# A nanobody against an RpiR-family regulator

The target was an RpiR-family transcriptional regulator from the Rhizobium/Agrobacterium group, possibly a single domain of it. Its binding site lay on helices and combined nonpolar side chains with several arginines. Nothing was measured in a laboratory: structures and outcomes alike were computed.

Target sequence: MCRILVIEEPTTFDELVDIVCASDQKLSSDQALVAKTIISTPEIMAFGTARSVADRCGTSPSTVMRLATSLGFASFRELRKLFRQHVRMTSSRSSK

Starting nanobody, numbered sequentially along the chain: EVQLVESGGGLVQAGGSLRLSCVASGIDISGHLMAWYRQPPGNERDWVATILGDRLYYADSVKGRFTVSRDNAKNTLYLQMNSLEPEDTATYYCWDEPPDIWGQGTLVTVSS

Predicted starting complex, target first:
Amino acid sequence: MCRILVIEEPTTFDELVDIVCASDQKLSSDQALVAKTIISTPEIMAFGTARSVADRCGTSPSTVMRLATSLGFASFRELRKLFRQHVRMTSSRSSK
Amino acid sequence: EVQLVESGGGLVQAGGSLRLSCVASGIDISGHLMAWYRQPPGNERDWVATILGDRLYYADSVKGRFTVSRDNAKNTLYLQMNSLEPEDTATYYCWDEPPDIWGQGTLVTVSS
């Protein structure tokens, strides 16, 4: 289940997942789809652009950028940075 | 000074192959998160492929055709590009994080 935290900007992937769960009523249906997709397949966010993520999700780049600010990040780049951090951590653990 | 220098670009016919090289100097790239990106004419820079340790990631558009690899002894990142299509025409950039630097790019032109 979702863990509810009071944070303005998440600093870990797990905190991000908690915020997405807590923000379900604030996100549009397109934003929710983007959030679900990037959480399940983090590499598309970690290495992509707003356009490539939007294309994967069948939405617009502006929706992807608005998701970043809706989740408490200053920009798409800051959201992407957290995903890059996550991929680094997961790679060292899931090399099996 | 830390530099990434791409080479190996050129003109190739559709269906052909090219291998791009990115030679790093001033930094040891072993184990680094590194990637290839490309910028088609008149378009934004797009992700192509990433290497992180033993893990390789590819954009859907190049999966099965392109292979990223790294030779730590030569401090060099490679991109093997097979079954090239005109849509692969772009300037290809090498990227390293850390320290978040880019090469100058190498132009690949795929003619029909």

In this first lead, binder residues Leu33, Trp47, Thr50 and Tyr57 surrounded the target's Phe47, and Tyr37 hydrogen-bonded to its backbone. Binder Glu44 and Asp46 formed salt bridges with target Arg51, as did binder Glu97 with target Arg88. Binder Trp95 rested against target Arg84.

1. With T50F and R55S, both in CDR2, binding was predicted to fall sharply. Binder Thr50 had packed against target Phe47, while Arg55 had only grazed target Ser91. The variant had no reliable bound structure. A phenyl ring may have crowded Phe47, but the two edits were not separated.

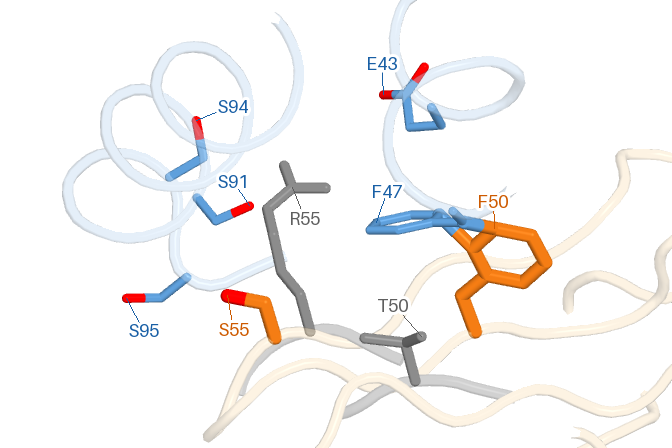
T50F and R55S near target Phe47 and Ser91, with old side chains gray, new ones orange and target residues blue. Throughout, dashed lines are the polar contacts of just the one model drawn; the text counts only contacts that most of the models share.

2. The design with L52I and Y57H, in CDR2, lost predicted strength against the current lead. Binder Leu52 had touched target Val87, Arg88 and Ser91, and Tyr57 had covered target Glu43, Phe47 and Val87. Altered branching or a smaller, more polar ring could have loosened this packing, though the complex was too uncertain to tell.

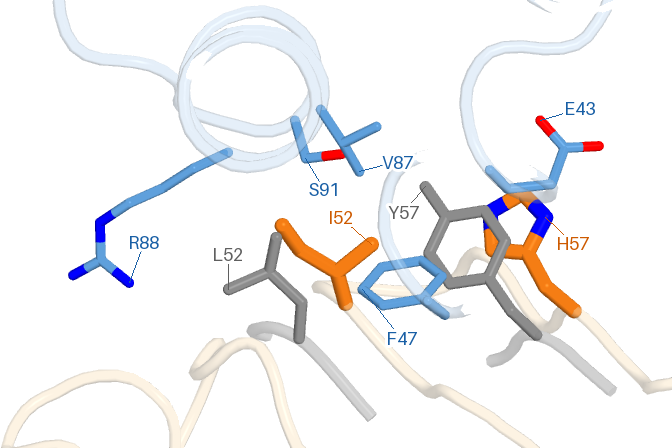
L52I and Y57H with target Glu43, Phe47, Val87, Arg88 and Ser91.

3. For L33D in CDR1 with Y57L, predicted binding was far lower. Both original side chains had lain against target Phe47, and Leu33 also against target Arg88. No dependable pose emerged. Aspartate could in principle pair with the arginine, but would be a poor neighbor for the phenyl ring.

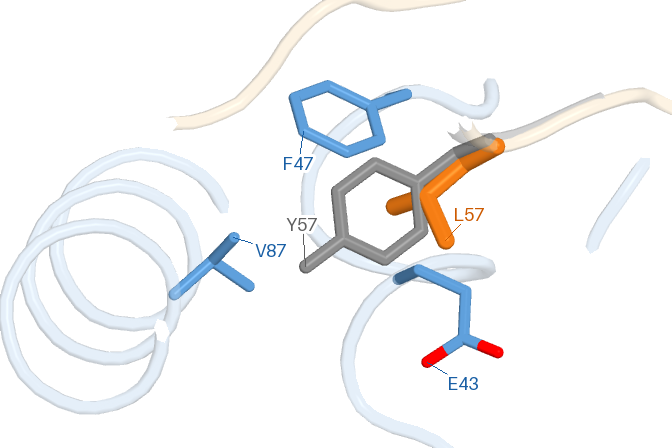
Y57L, laid onto the earlier design's pose, with target Glu43, Phe47 and Val87.

4. With L33Y, T50M and L52W, computed binding strength shrank greatly. All three edits enlarged side chains that already touched the target around Phe47 or Arg88. Crowding was a plausible cause, although no trustworthy structure was available to show it.

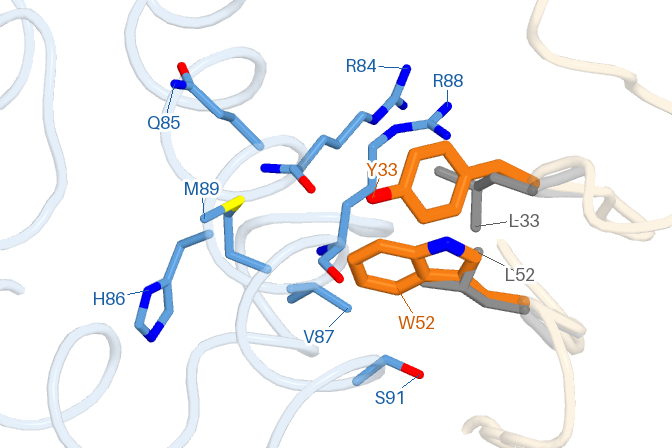
L33Y and L52W, laid onto the earlier design's pose, with target Arg84, Val87, Arg88 and Ser91.

5. When Y57H was combined with P98K in CDR3, binding was expected to go down. Binder Pro98 had only brushed target Arg88, whereas Tyr57 had made broad contact. The new arrangement was uncertain, but a second loss involving histidine cast suspicion on that edit.

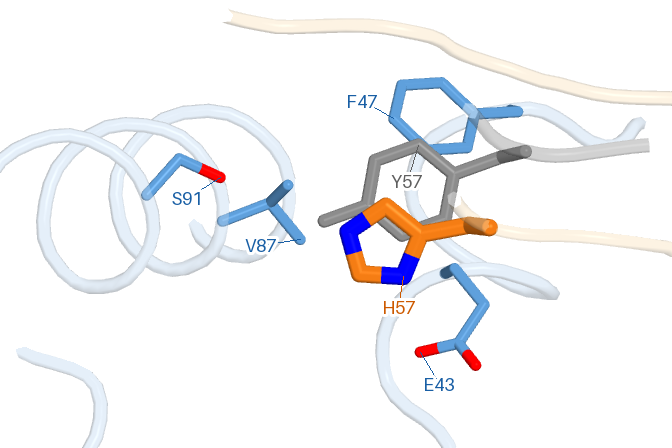
Y57H with target Glu43, Phe47, Val87 and Ser91.

6. The L33I and Y57K design lost much of the current lead's predicted strength. Isoleucine moved a branch point beside target Phe47, and lysine replaced an aromatic face with a flexible, charged chain. With no credible pose, there was no evidence that lysine paired with target Glu43.

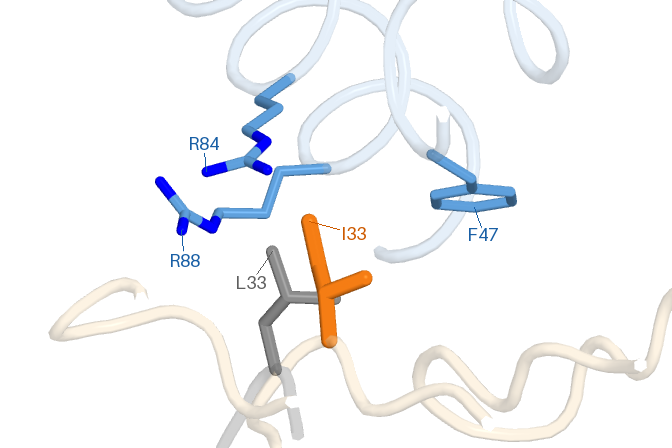
L33I with target Phe47, Arg84 and Arg88.

7. For T50R and R55K, modelled binding was far lower, and the nanobody could not be placed reliably. Lysine preserved the charge at the marginal position 55. Arginine, however, put a long, charged chain where the small Thr50 had met target Phe47, making it the likelier cause.

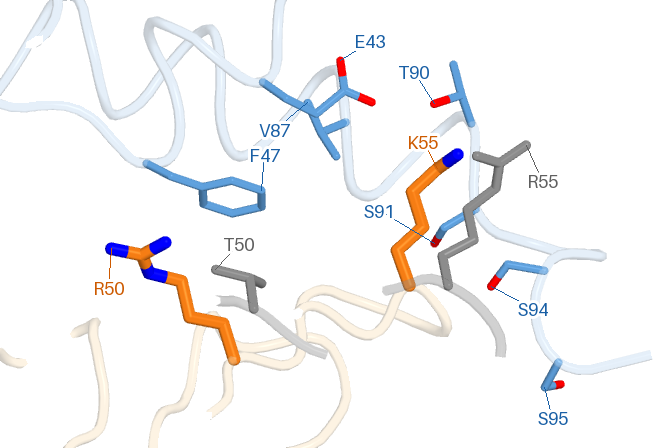
T50R and R55K with target Glu43, Phe47, Val87 and Ser91.

8. With L33D alone, predicted strength shrank greatly, again without a dependable structure. Leucine's nonpolar contact with target Phe47 apparently mattered more than any attraction between aspartate and target Arg88. This edit could account for the loss in design 3, leaving the effect of Y57L unknown.

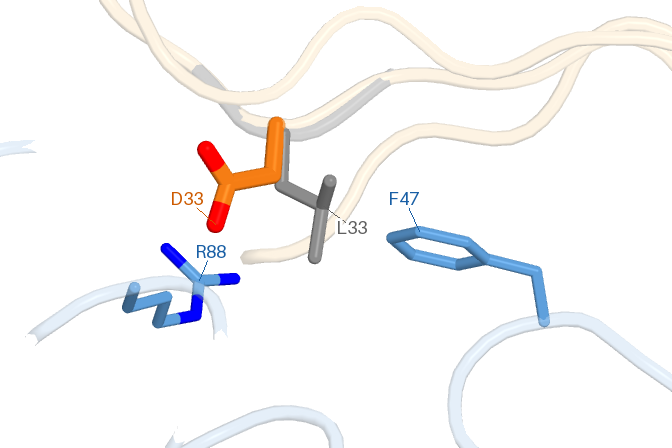
L33D, laid onto the earlier design's pose, with target Phe47 and Arg88.

9. When L33Y was applied alone, binding was predicted to drop steeply. No convincing pose remained, but the space beside target Phe47 and Arg88 seemed to suit leucine's shape better than a large ring. This edit could likewise account for design 4.

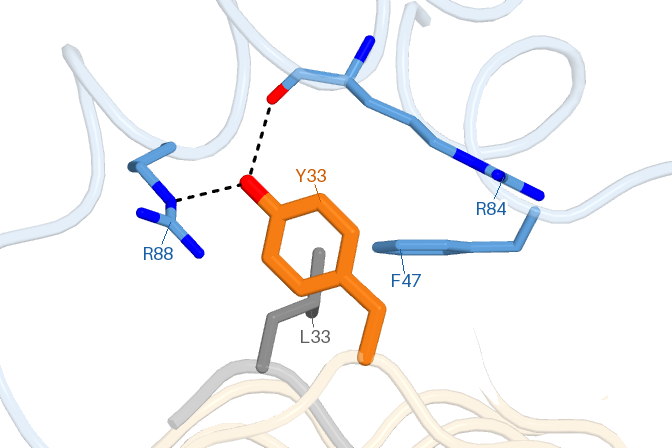
L33Y with target Phe47, Arg84 and Arg88.

10. The design with G53N and R55Q, in CDR2, gained predicted strength and became the current lead. Binder Gly53 had made no steady contact, whereas Asn53 hydrogen-bonded to target Ser91. Gln55 packed against the serine that Arg55 had only grazed, and binder Trp47 added contact with target Glu43. Neutral amides plausibly suited this small polar residue, though neither edit was tested alone.

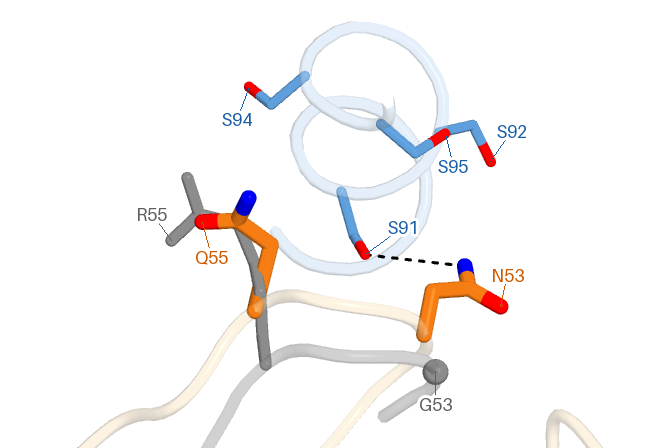
G53N and R55Q with target Ser91, Ser92, Ser94 and Ser95.

11. For L33R, N53Q and Y57Q, expected binding was far lower. The edits introduced charge beside target Arg88, lengthened the side chain bonded to target Ser91, and removed a ring from target Phe47. Any of these could have contributed, and the bound structure was too uncertain to decide.

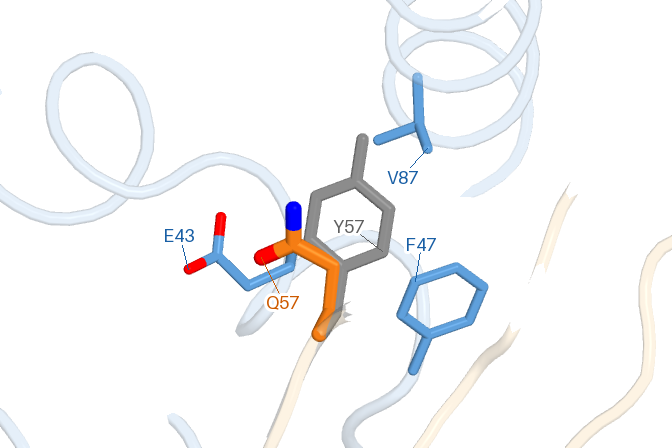
Y57Q, laid onto the earlier design's pose, with target Glu43, Phe47 and Val87.

12. With D54L and Y57W, in CDR2, predicted strength persisted, and the current lead was kept. Neither residue at position 54 made steady target contact. Binder Trp57 packed against target Glu43, Phe47 and Val87 just as tyrosine had, suggesting room for a larger ring but no evident benefit.

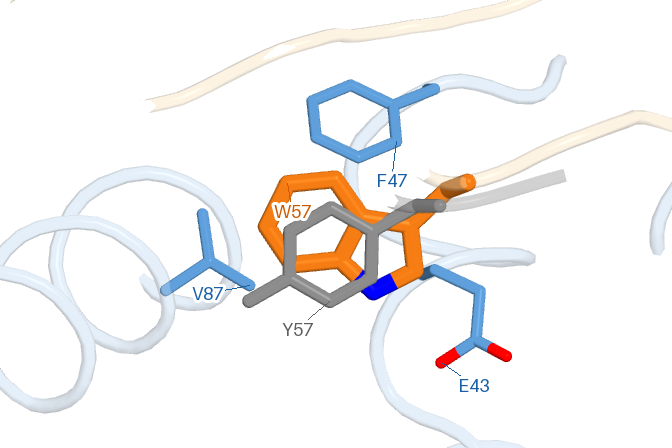
Y57W with target Glu43, Phe47 and Val87.

13. When P98K was applied alone, binding was predicted to go up, and the edit was carried forward. Neither proline nor lysine touched the target steadily, so the contacts did not explain the gain. The result pointed further toward Y57H as the liability in design 5, although the lead had since changed.

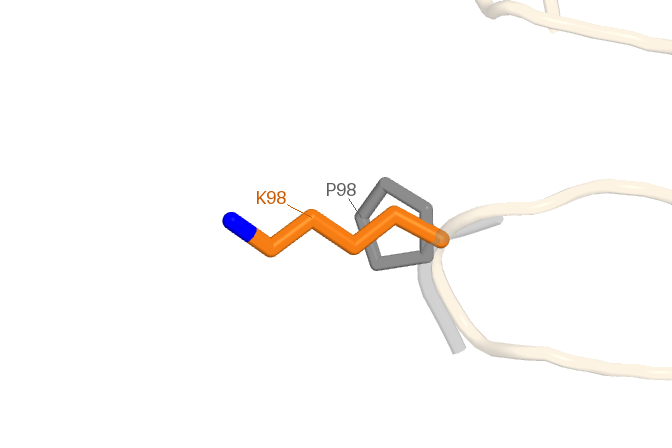
P98K, with no target residue close enough to be drawn.

14. The design with L52V, Y57I and the CDR3 edit E97D gained predicted strength and became the current lead. Binder Glu97 had formed a salt bridge with target Arg88 alone; Asp97 bridged both Arg84 and Arg88 and packed against the latter. Val52 still touched target Arg88 and Ser91 but lost the backbone hydrogen bond to Ser91, and Ile57 retained target Glu43. Both gave up target Val87. Binder Trp95 now reached target Phe47, and Lys98 met Arg88. The shorter acid may have drawn CDR3 closer, but no edit could be credited individually.

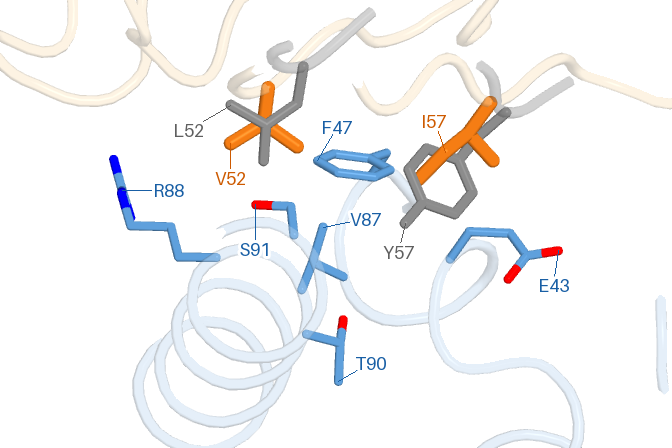
L52V and Y57I with target Glu43, Phe47, Val87, Arg88 and Ser91.

15. For S30E in CDR1 with L56T in CDR2, computed binding was steady, and the current lead stayed. Neither position held a lasting target contact before or after. Binder Gln55 gained a hydrogen bond to target Ser94, without apparent advantage.

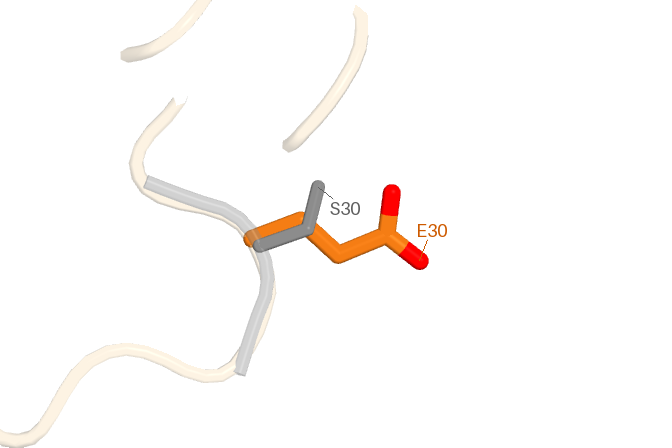
S30E, with no target residue close enough to be drawn.

16. With I57R, D97E and K98E, predicted strength shrank greatly. Binder Arg57 only skimmed target Glu43 and Thr90, and Glu97 bridged target Arg88 but no longer Arg84. Glu98 relieved the like-charge approach of Lys98 to Arg88, yet scarcely touched it. Binder Glu44 gained packing against target Arg51, but Val52 lost Arg88 and Asn53 lost its bond to Ser91. Complementary charges apparently could not replace close fit.

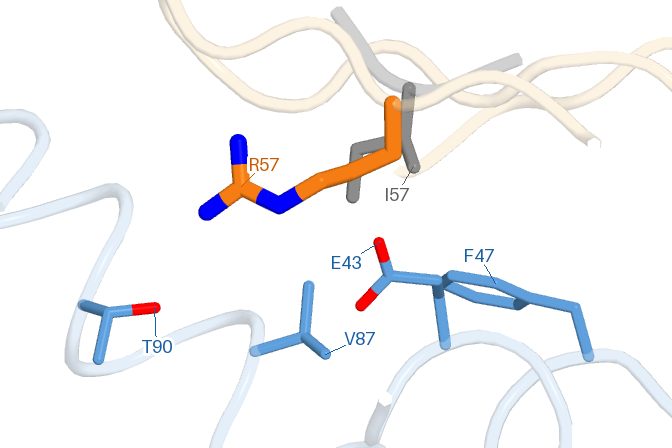
I57R with target Glu43, Phe47, Val87 and Thr90.

17. When T50F and N53S were applied, binding was predicted to fall sharply, with no reliable pose. Serine may have been too short to keep the hydrogen bond from binder Asn53 to target Ser91. Phenylalanine may have crowded target Phe47, consistent with the losses in every design that enlarged Thr50.

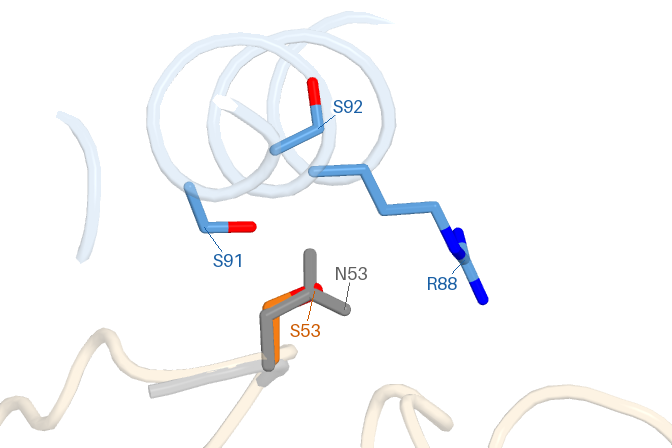
N53S, laid onto the earlier design's pose, with target Arg88, Ser91 and Ser92.

Design 14 was the best overall, carrying L52V, G53N, R55Q, Y57I, E97D and P98K. Its interface was modelled with confidence, and its predicted binding was far better than at the start.

Final sequence: EVQLVESGGGLVQAGGSLRLSCVASGIDISGHLMAWYRQPPGNERDWVATIVNDQLIYADSVKGRFTVSRDNAKNTLYLQMNSLEPEDTATYYCWDDKPDIWGQGTLVTVSS

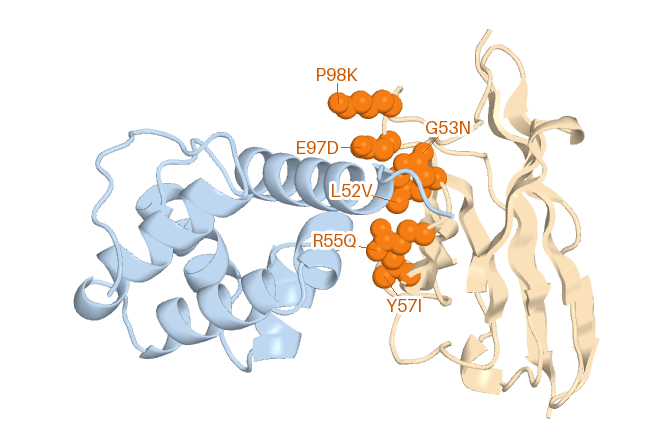
The final complex, with the target pale blue, the binder pale orange and side chains that differ from the start as orange spheres.

The predictions favored a close, largely nonpolar fit around target Phe47, supplied by binder Leu33, Trp47, Trp95 and the small Thr50, with Tyr37 bonding to its backbone. Around this core they favored acids facing the target's arginines: Glu44 at Arg51, and the short Asp97 between Arg84 and Arg88. Target Ser91 was best served by neutral amides at binder positions 53 and 55 and a compact aliphatic residue at 52. Position 57, beside target Glu43, accepted tyrosine, tryptophan or isoleucine. Lysine was preferred to proline at 98 for unclear reasons, while positions 30, 54 and 56 appeared tolerant.

The predictions argued most directly against aspartate or tyrosine in place of Leu33. On the weaker evidence of combined edits, they also disfavored enlarging Thr50, replacing Asn53, and placing histidine, glutamine, lysine or arginine at 57. An opposite charge nearby was not sufficient reason to give up a side chain that already fitted.